# Minibinder substitutions against a putative Zn-dependent protease from Streptomyces

Target sequence: MPLTDTLARVDADLTAGRVPVARQRLRGLVSSFPNDLMLRRRLAEVYRLYGEPAEAGRWMYLERDRDTAEAAAFEATYRTAPQRMRALAWRGPESLAGTTFARE

Starting minibinder: SFSNEDVSLAENAVWQNIERQEAEGKMTAEEARRAKRALFRVFQIFQFGDPSRVVTRAQLRRVLALVERVLRTATGKIRRTLLRARRFILRRLG

The two are predicted to dock like this:
């Protein structure tokens, strides 16, 4: 499906209050378009709806205009540089599979 | 067996139940926010199996209660996904 069609579905989901569905669609889009800053920002906005500042901070961490409190929340959750680098280096939802932190 | 979309639809069913309880006055806005945060954290571990994520026993019990509430009326693939989520939560609670 084209990016614009999937973004329209994200908007429809958010308008209808289907926040977990919108989040999953956006995570899929970020996986497909990892360099698209707008998609990362959209995903961070959805995590703010969840009340998850650490995840919003994760997705904005490499951005110049990141929120300082969110970045601090991300760092408090991912307390070591290797943990943070792994969280930032992964390419979307499937790369978060549960084997990734065994080798700190 | 269960796609990321399937999990998101099951999570959404629980999210809509939280929204309904808040709208009916059965939860305060703050309680609903805490429930949604707990829901997110538990379902992330359920979906991805990432042991590095921290959930508390209180969060597991809160999400278990919500899942069981939604299961009263859930059908189809949403029901099957929620049953797997319940089994996962019960295993972690011991």

All structures and outcomes here were computed, and no binding was measured.

## Helix 1 and the target's Pro20 patch

The first design combined E11N, Q16S and D50S, and its predicted affinity was much lower than that of the starting binder, its parent. The binder's Glu11 had formed a salt bridge with the target's Arg23 and a hydrogen bond to Tyr50. Shorter, neutral Asn kept only the contact with Pro20. Ser16 lost the hydrogen bond from Gln16 to the target's Gly17 backbone, while loop position 50 had no stable contact either way. The missing polar bonds probably mattered, though no substitution can be blamed individually.

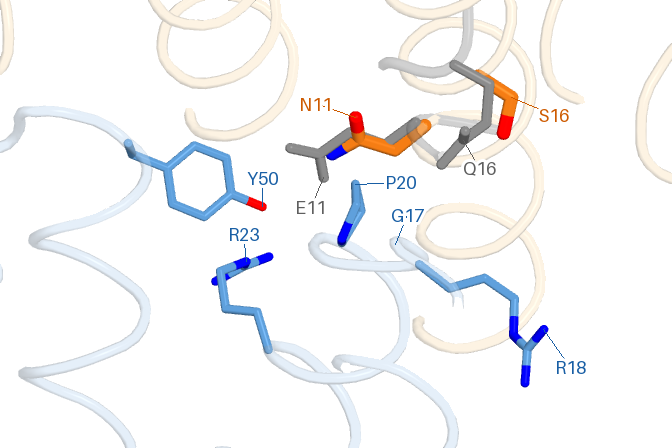
E11N and Q16S near the target's Gly17, Arg23 and Tyr50, with old side chains in gray, new ones in orange and target residues in blue. Here and below, any dashes link polar atoms that lie close in one sampled model; a bond that most other predictions lack is treated as absent in the text.

With N12L, predicted affinity was essentially unchanged. The binder's Asn12 had rested against the target's Arg18, Pro20 and Val21. Leucine, similar in size but nonpolar, kept Arg18 and Val21, and the binder's Gln16 lost its backbone hydrogen bond. That bond therefore seemed dispensable here, unless leucine's hydrophobic contact compensated. Asn12 stayed.

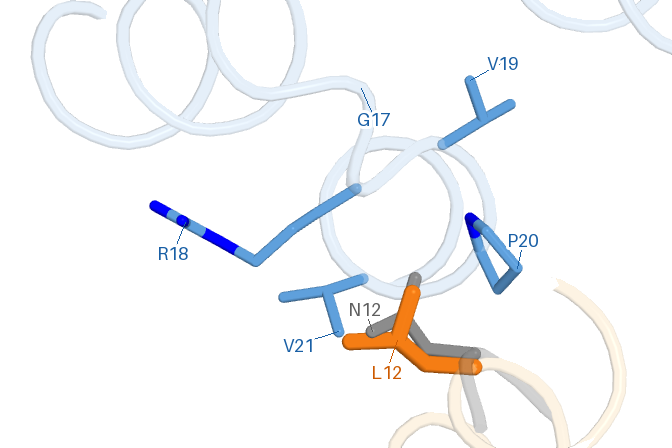
N12L beside the target's Arg18, Pro20 and Val21.

A85V, over in helix 4, also left predicted affinity about the same. Neither side chain made a lasting contact with the target, so the extra bulk had little to act on, and it was not carried forward.

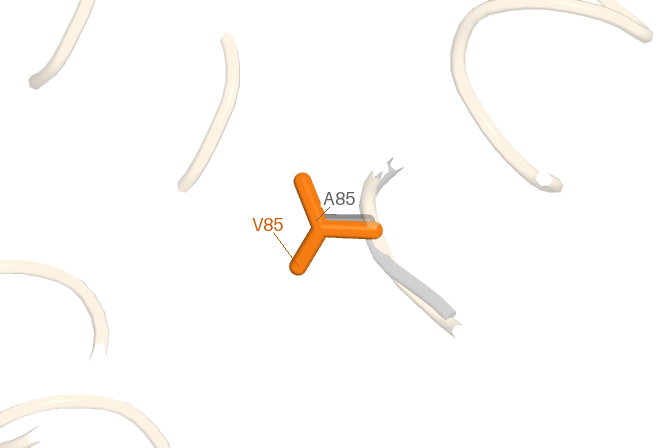
A85V, with no target residue close enough to be drawn.

Back in helix 1, W15F was expected to reduce affinity. Both rings lay against the target's Val19, Pro20 and Tyr50, so the contacts alone did not explain the drop. Tryptophan's larger ring may cover this hydrophobic patch more fully, and it was retained.

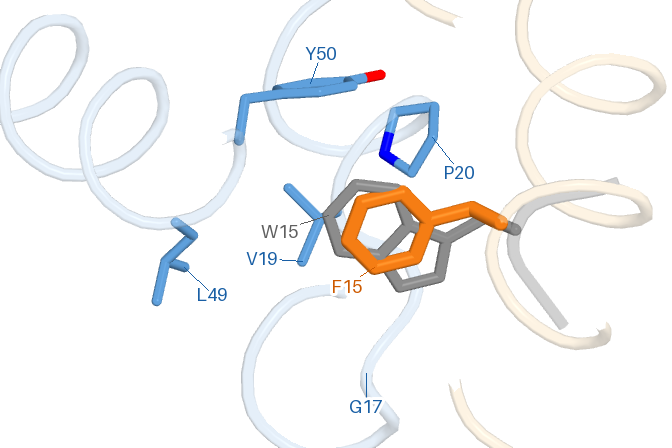
W15F against the target's Val19, Pro20 and Tyr50.

L9E made no appreciable difference to predicted affinity. The binder's Leu9 had only grazed the target's Val21, whereas glutamate formed a salt bridge with Arg18. Ion pairs at the edge of an interface often gain little over contact with water, which may have applied here. The parent was kept.

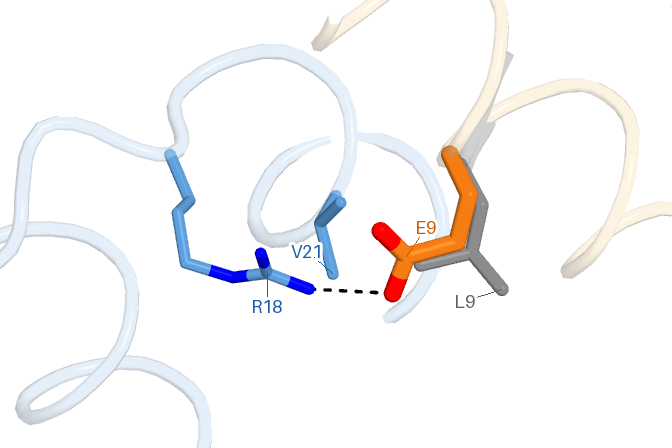
L9E near the target's Arg18 and Val21.

The design carrying E5I, L9R and D50E was expected to bind about as well as the parent. Ile5 reached the target's Gln24 and Arg25, where Glu5 had made no regular contact, but Arg9 put a positive charge near that same Arg25. Glu50 merely brushed the target's Tyr78. Added packing and repulsion may have cancelled, or each may have been minor. None was adopted.

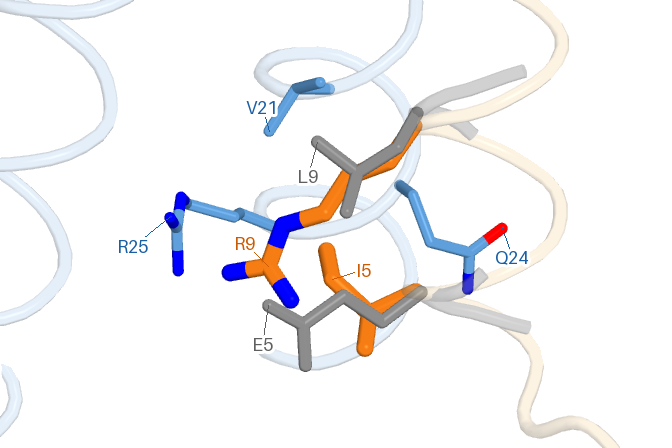
E5I and L9R near the target's Val21, Gln24 and Arg25.

E11P was expected to give a weaker binder. Glu11's links to the target's Pro20, Arg23 and Tyr50 disappeared, and the binder adopted a different pose, with Pro11 against the target's Met85. Proline removes the charge and also lacks the backbone NH that supports a helix, so either effect could have contributed. Glu11 stayed.

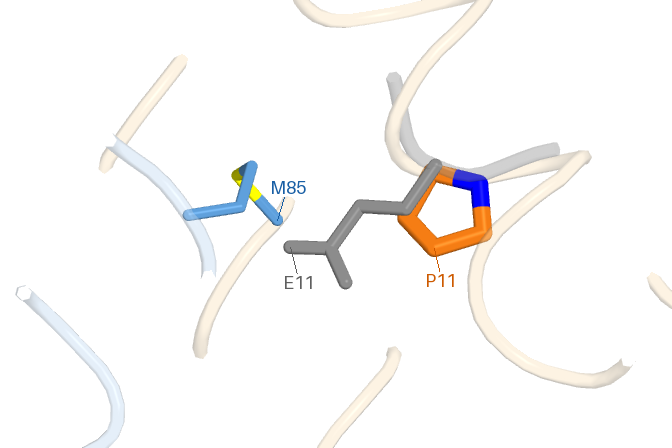
E11P with the target's Met85, the old binder overlaid on the new pose.

## Helix 2 and its neighbors around the target's Arg23

F40L was expected to enhance affinity, and this design became the parent. The binder's Phe40 had sat among the target's Arg23, Tyr47, Tyr50, Glu52 and Glu55. Leucine kept all but Glu55, while the binder's Gln44 lost its hydrogen bond to Arg23. The gain thus came without new partners. A compact, branched side chain may fit between the tyrosines more comfortably than a rigid ring.

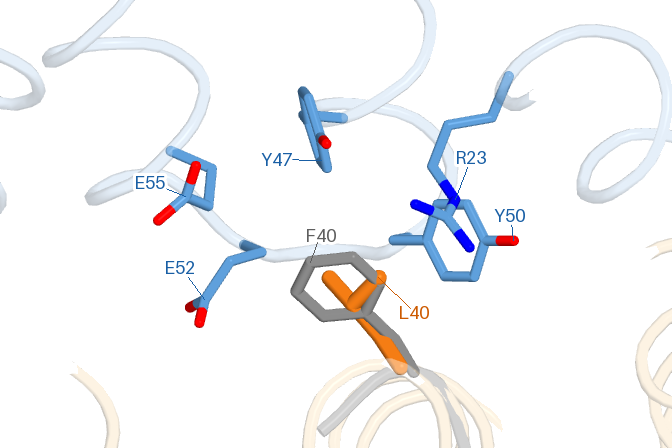
F40L among the target's Arg23, Tyr47, Tyr50, Glu52 and Glu55.

Predicted affinity was far lower with E11F, Q16L and R41K together. The complex could not be modelled reliably, so no new contacts could be read from it. In the parent, the binder's Glu11 had bonded to the target's Arg23 and Tyr50, Gln16 to the Gly17 backbone, and Arg41 to Glu52. Phe and Leu side chains cannot make such polar bonds, although Lys keeps a positive charge. Losing Glu11 was a plausible cause, given the earlier designs, but it was not isolated. The parent stood.

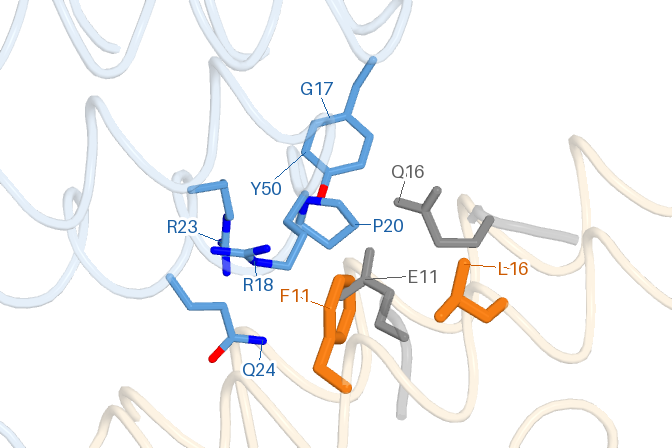
E11F and Q16L with the target's Gly17, Pro20, Arg23 and Tyr50.

Combining R41W, F48Y and F88L left predicted affinity about level. Trp41 traded Arg41's salt bridge with the target's Glu52 for a hydrogen bond, and lay against Glu52 and Glu55. Tyr48 met the target's Arg27 as Phe48 had, and Leu88 gained contact with its Phe101. The binder's Gln44 picked up hydrogen bonds to Arg23 and Arg27, while Gln47 lost its bond to the target's Gln24. These exchanges may have balanced out, and none was kept.

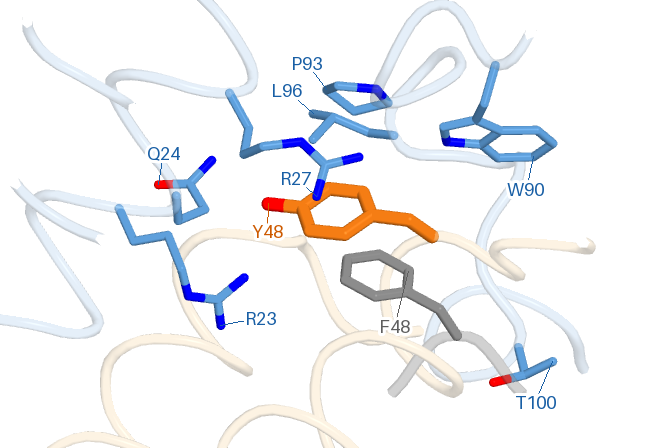
F48Y with the target's Arg23, Gln24 and Arg27.

The modelled interface deteriorated sharply with S8Y, N12Y and L40Y. Each tyrosine kept its predecessor's partners, with Tyr8 adding the target's Arg23 and Tyr40 adding Glu55. However, the binder shifted, its Asn4 and Gln47 let go of the target's Gln24, and Gln16 lost its bond to Gly17. The added bulk probably displaced the helices, though the responsible ring could not be identified. The design was dropped.

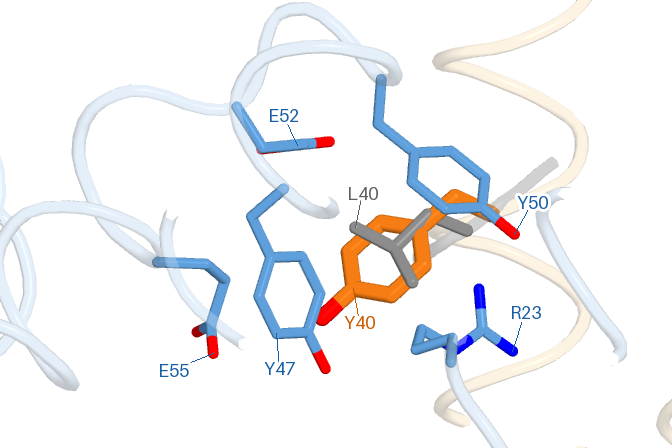
L40Y among the target's Arg23, Tyr47, Tyr50, Glu52 and Glu55.

## Helix 4 and the target's C-terminus

For R84H, predicted affinity held roughly steady. The binder's Arg84 had hydrogen-bonded to the backbone of the target's Arg103, and the shorter histidine found no consistent partner. The binder's Ser52 also lost contact with the target's Tyr78. Both interactions appeared to contribute little, and the parent was unchanged.

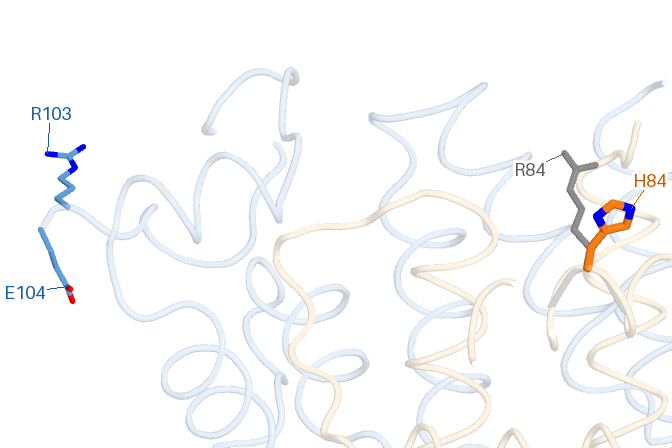
R84H near the target's Arg103 and Glu104.

## Helix 2 and the adjoining loop

The design with Q44E, R53I and E68D had higher predicted affinity and became the parent. The binder's Gln44 had only skimmed the target's Arg23, Arg27 and Tyr47. Glu44, nearly the same shape but negatively charged, formed salt bridges with both arginines and a hydrogen bond to Tyr47. Ile53 gave up Arg53's salt bridges to the target's Glu52 and Glu55, keeping only glancing contacts, and position 68 in helix 3 remained off the interface.

The pose also shifted, bringing the binder's Ser8, Arg33 and Lys36 against the target's Val21, Gly51 and Tyr50, respectively, while Gln47 lost its hydrogen bond to Gln24. Charge matching at position 44 was the likeliest explanation for the gain, but Q44E was never tested alone.

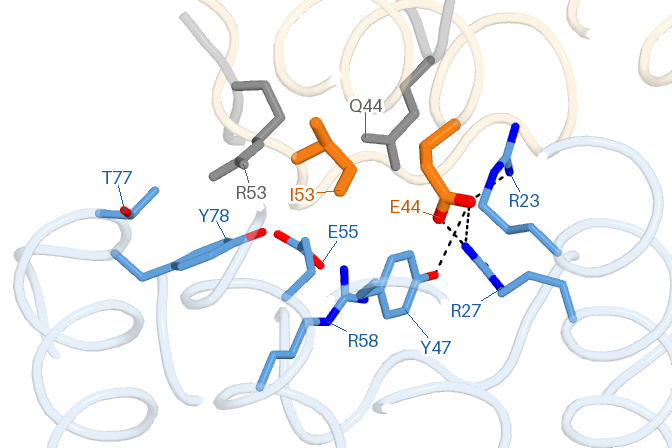
Q44E and R53I with the target's Arg23, Arg27, Tyr47 and Glu55.

S8A, L40S and F48Y together were expected to make a much weaker binder. Ala8 kept Ser8's contacts with the target's Val21 and Gln24, and Tyr48 kept Arg27 but lost Gln24. Ser40 hydrogen-bonded to the target's Arg23 and still touched Tyr50, but no longer reached Tyr47 or Glu52. The binder's Arg33, Lys36 and Arg37 also lost contacts around the target's Tyr50 and Gly51, suggesting that helix 2 had loosened. The parent was retained.

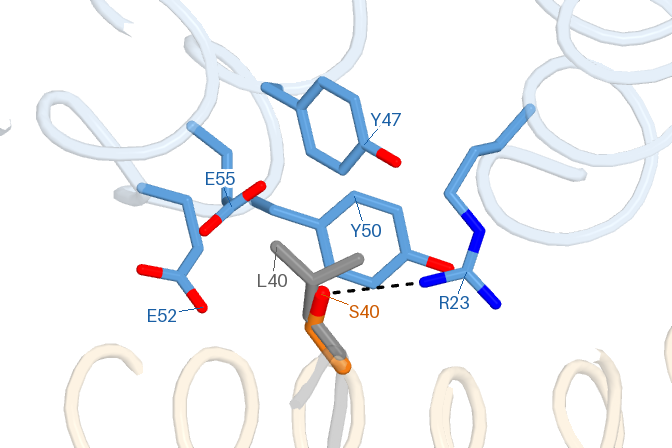
L40S near the target's Arg23, Tyr47, Tyr50 and Glu52.

F48Y alone left predicted affinity much as it was. The ring still lay against the target's Arg27, although its contact with Gln24 was lost, as were those from the binder's Ser8 to Val21 and Gln47 to Gln24. Either aromatic residue seemed adequate beside the arginine, and Phe48 stayed.

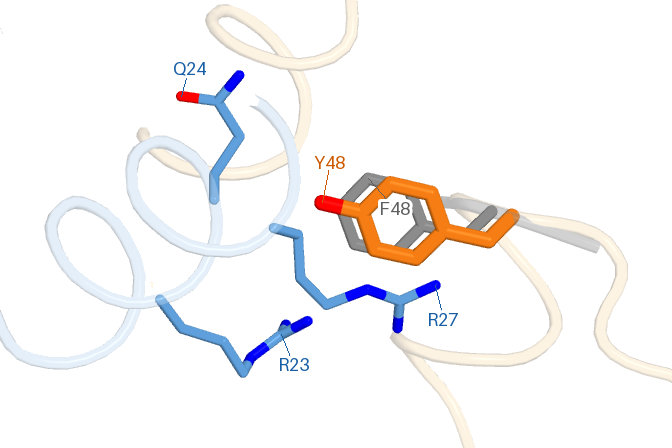
F48Y beside the target's Arg23, Gln24 and Arg27.

With L40S alone, predicted affinity was lower. Of leucine's partners on the target, serine kept only Tyr50, and the binder's Arg37 lost its salt bridge to Glu52. A small polar side chain probably left the site underfilled. The drop was smaller than with all three substitutions, so S8A or the combination may have added to that earlier loss. Leu40 was kept.

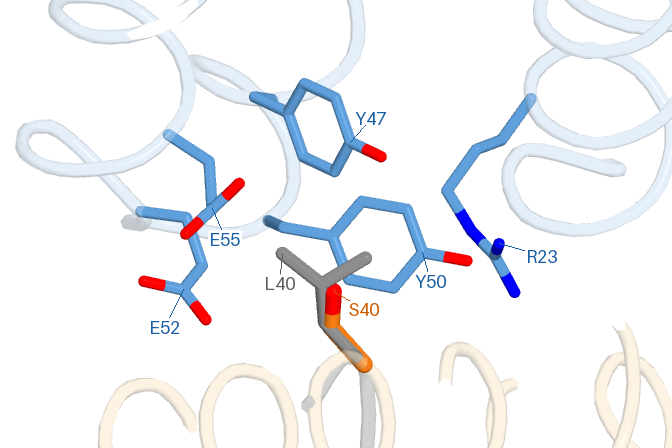
L40S among the target's Arg23, Tyr47, Tyr50, Glu52 and Glu55.

## The binding surface as a whole

The best design carried F40L, Q44E, R53I and E68D. It had a confidently modelled interface and higher predicted affinity than the starting binder.

Its sequence: SFSNEDVSLAENAVWQNIERQEAEGKMTAEEARRAKRALLRVFEIFQFGDPSIVVTRAQLRRVLALVDRVLRTATGKIRRTLLRARRFILRRLG

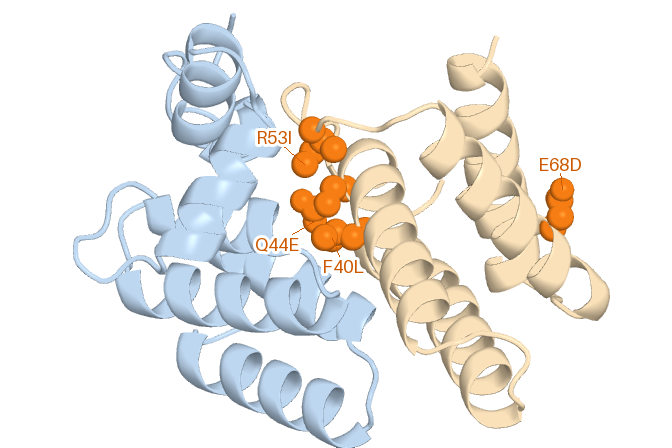
The whole complex, with the target in pale blue, the binder in pale orange and side chains that differ from the start as orange spheres.

The predictions favored acidic binder residues facing the target's arginines, with Glu11 at Arg23 and Tyr50, and Glu44 at Arg23, Arg27 and Tyr47. Every design that replaced Glu11 fared worse, while the support for Glu44 came from a combined design. Hydrophobic size mattered too. Position 15 preferred Trp to Phe over the target's Val19, Pro20 and Tyr50, whereas position 40 preferred Leu to both Phe and Ser beside Tyr47 and Tyr50.

Around that core, the binder's Arg37 and Arg41 paired with the target's Glu52, and position 48 accepted Phe or Tyr against Arg27. The binder's loop also reached the target's Arg58 and Trp90, though its contribution was not isolated. Changes at binder positions 9, 84 and 85, and Leu at 12, made little difference. The predictions argued against removing Glu11, putting proline in its place, shrinking Trp15 or Leu40, and crowding positions 8, 12 and 40 with tyrosines at once.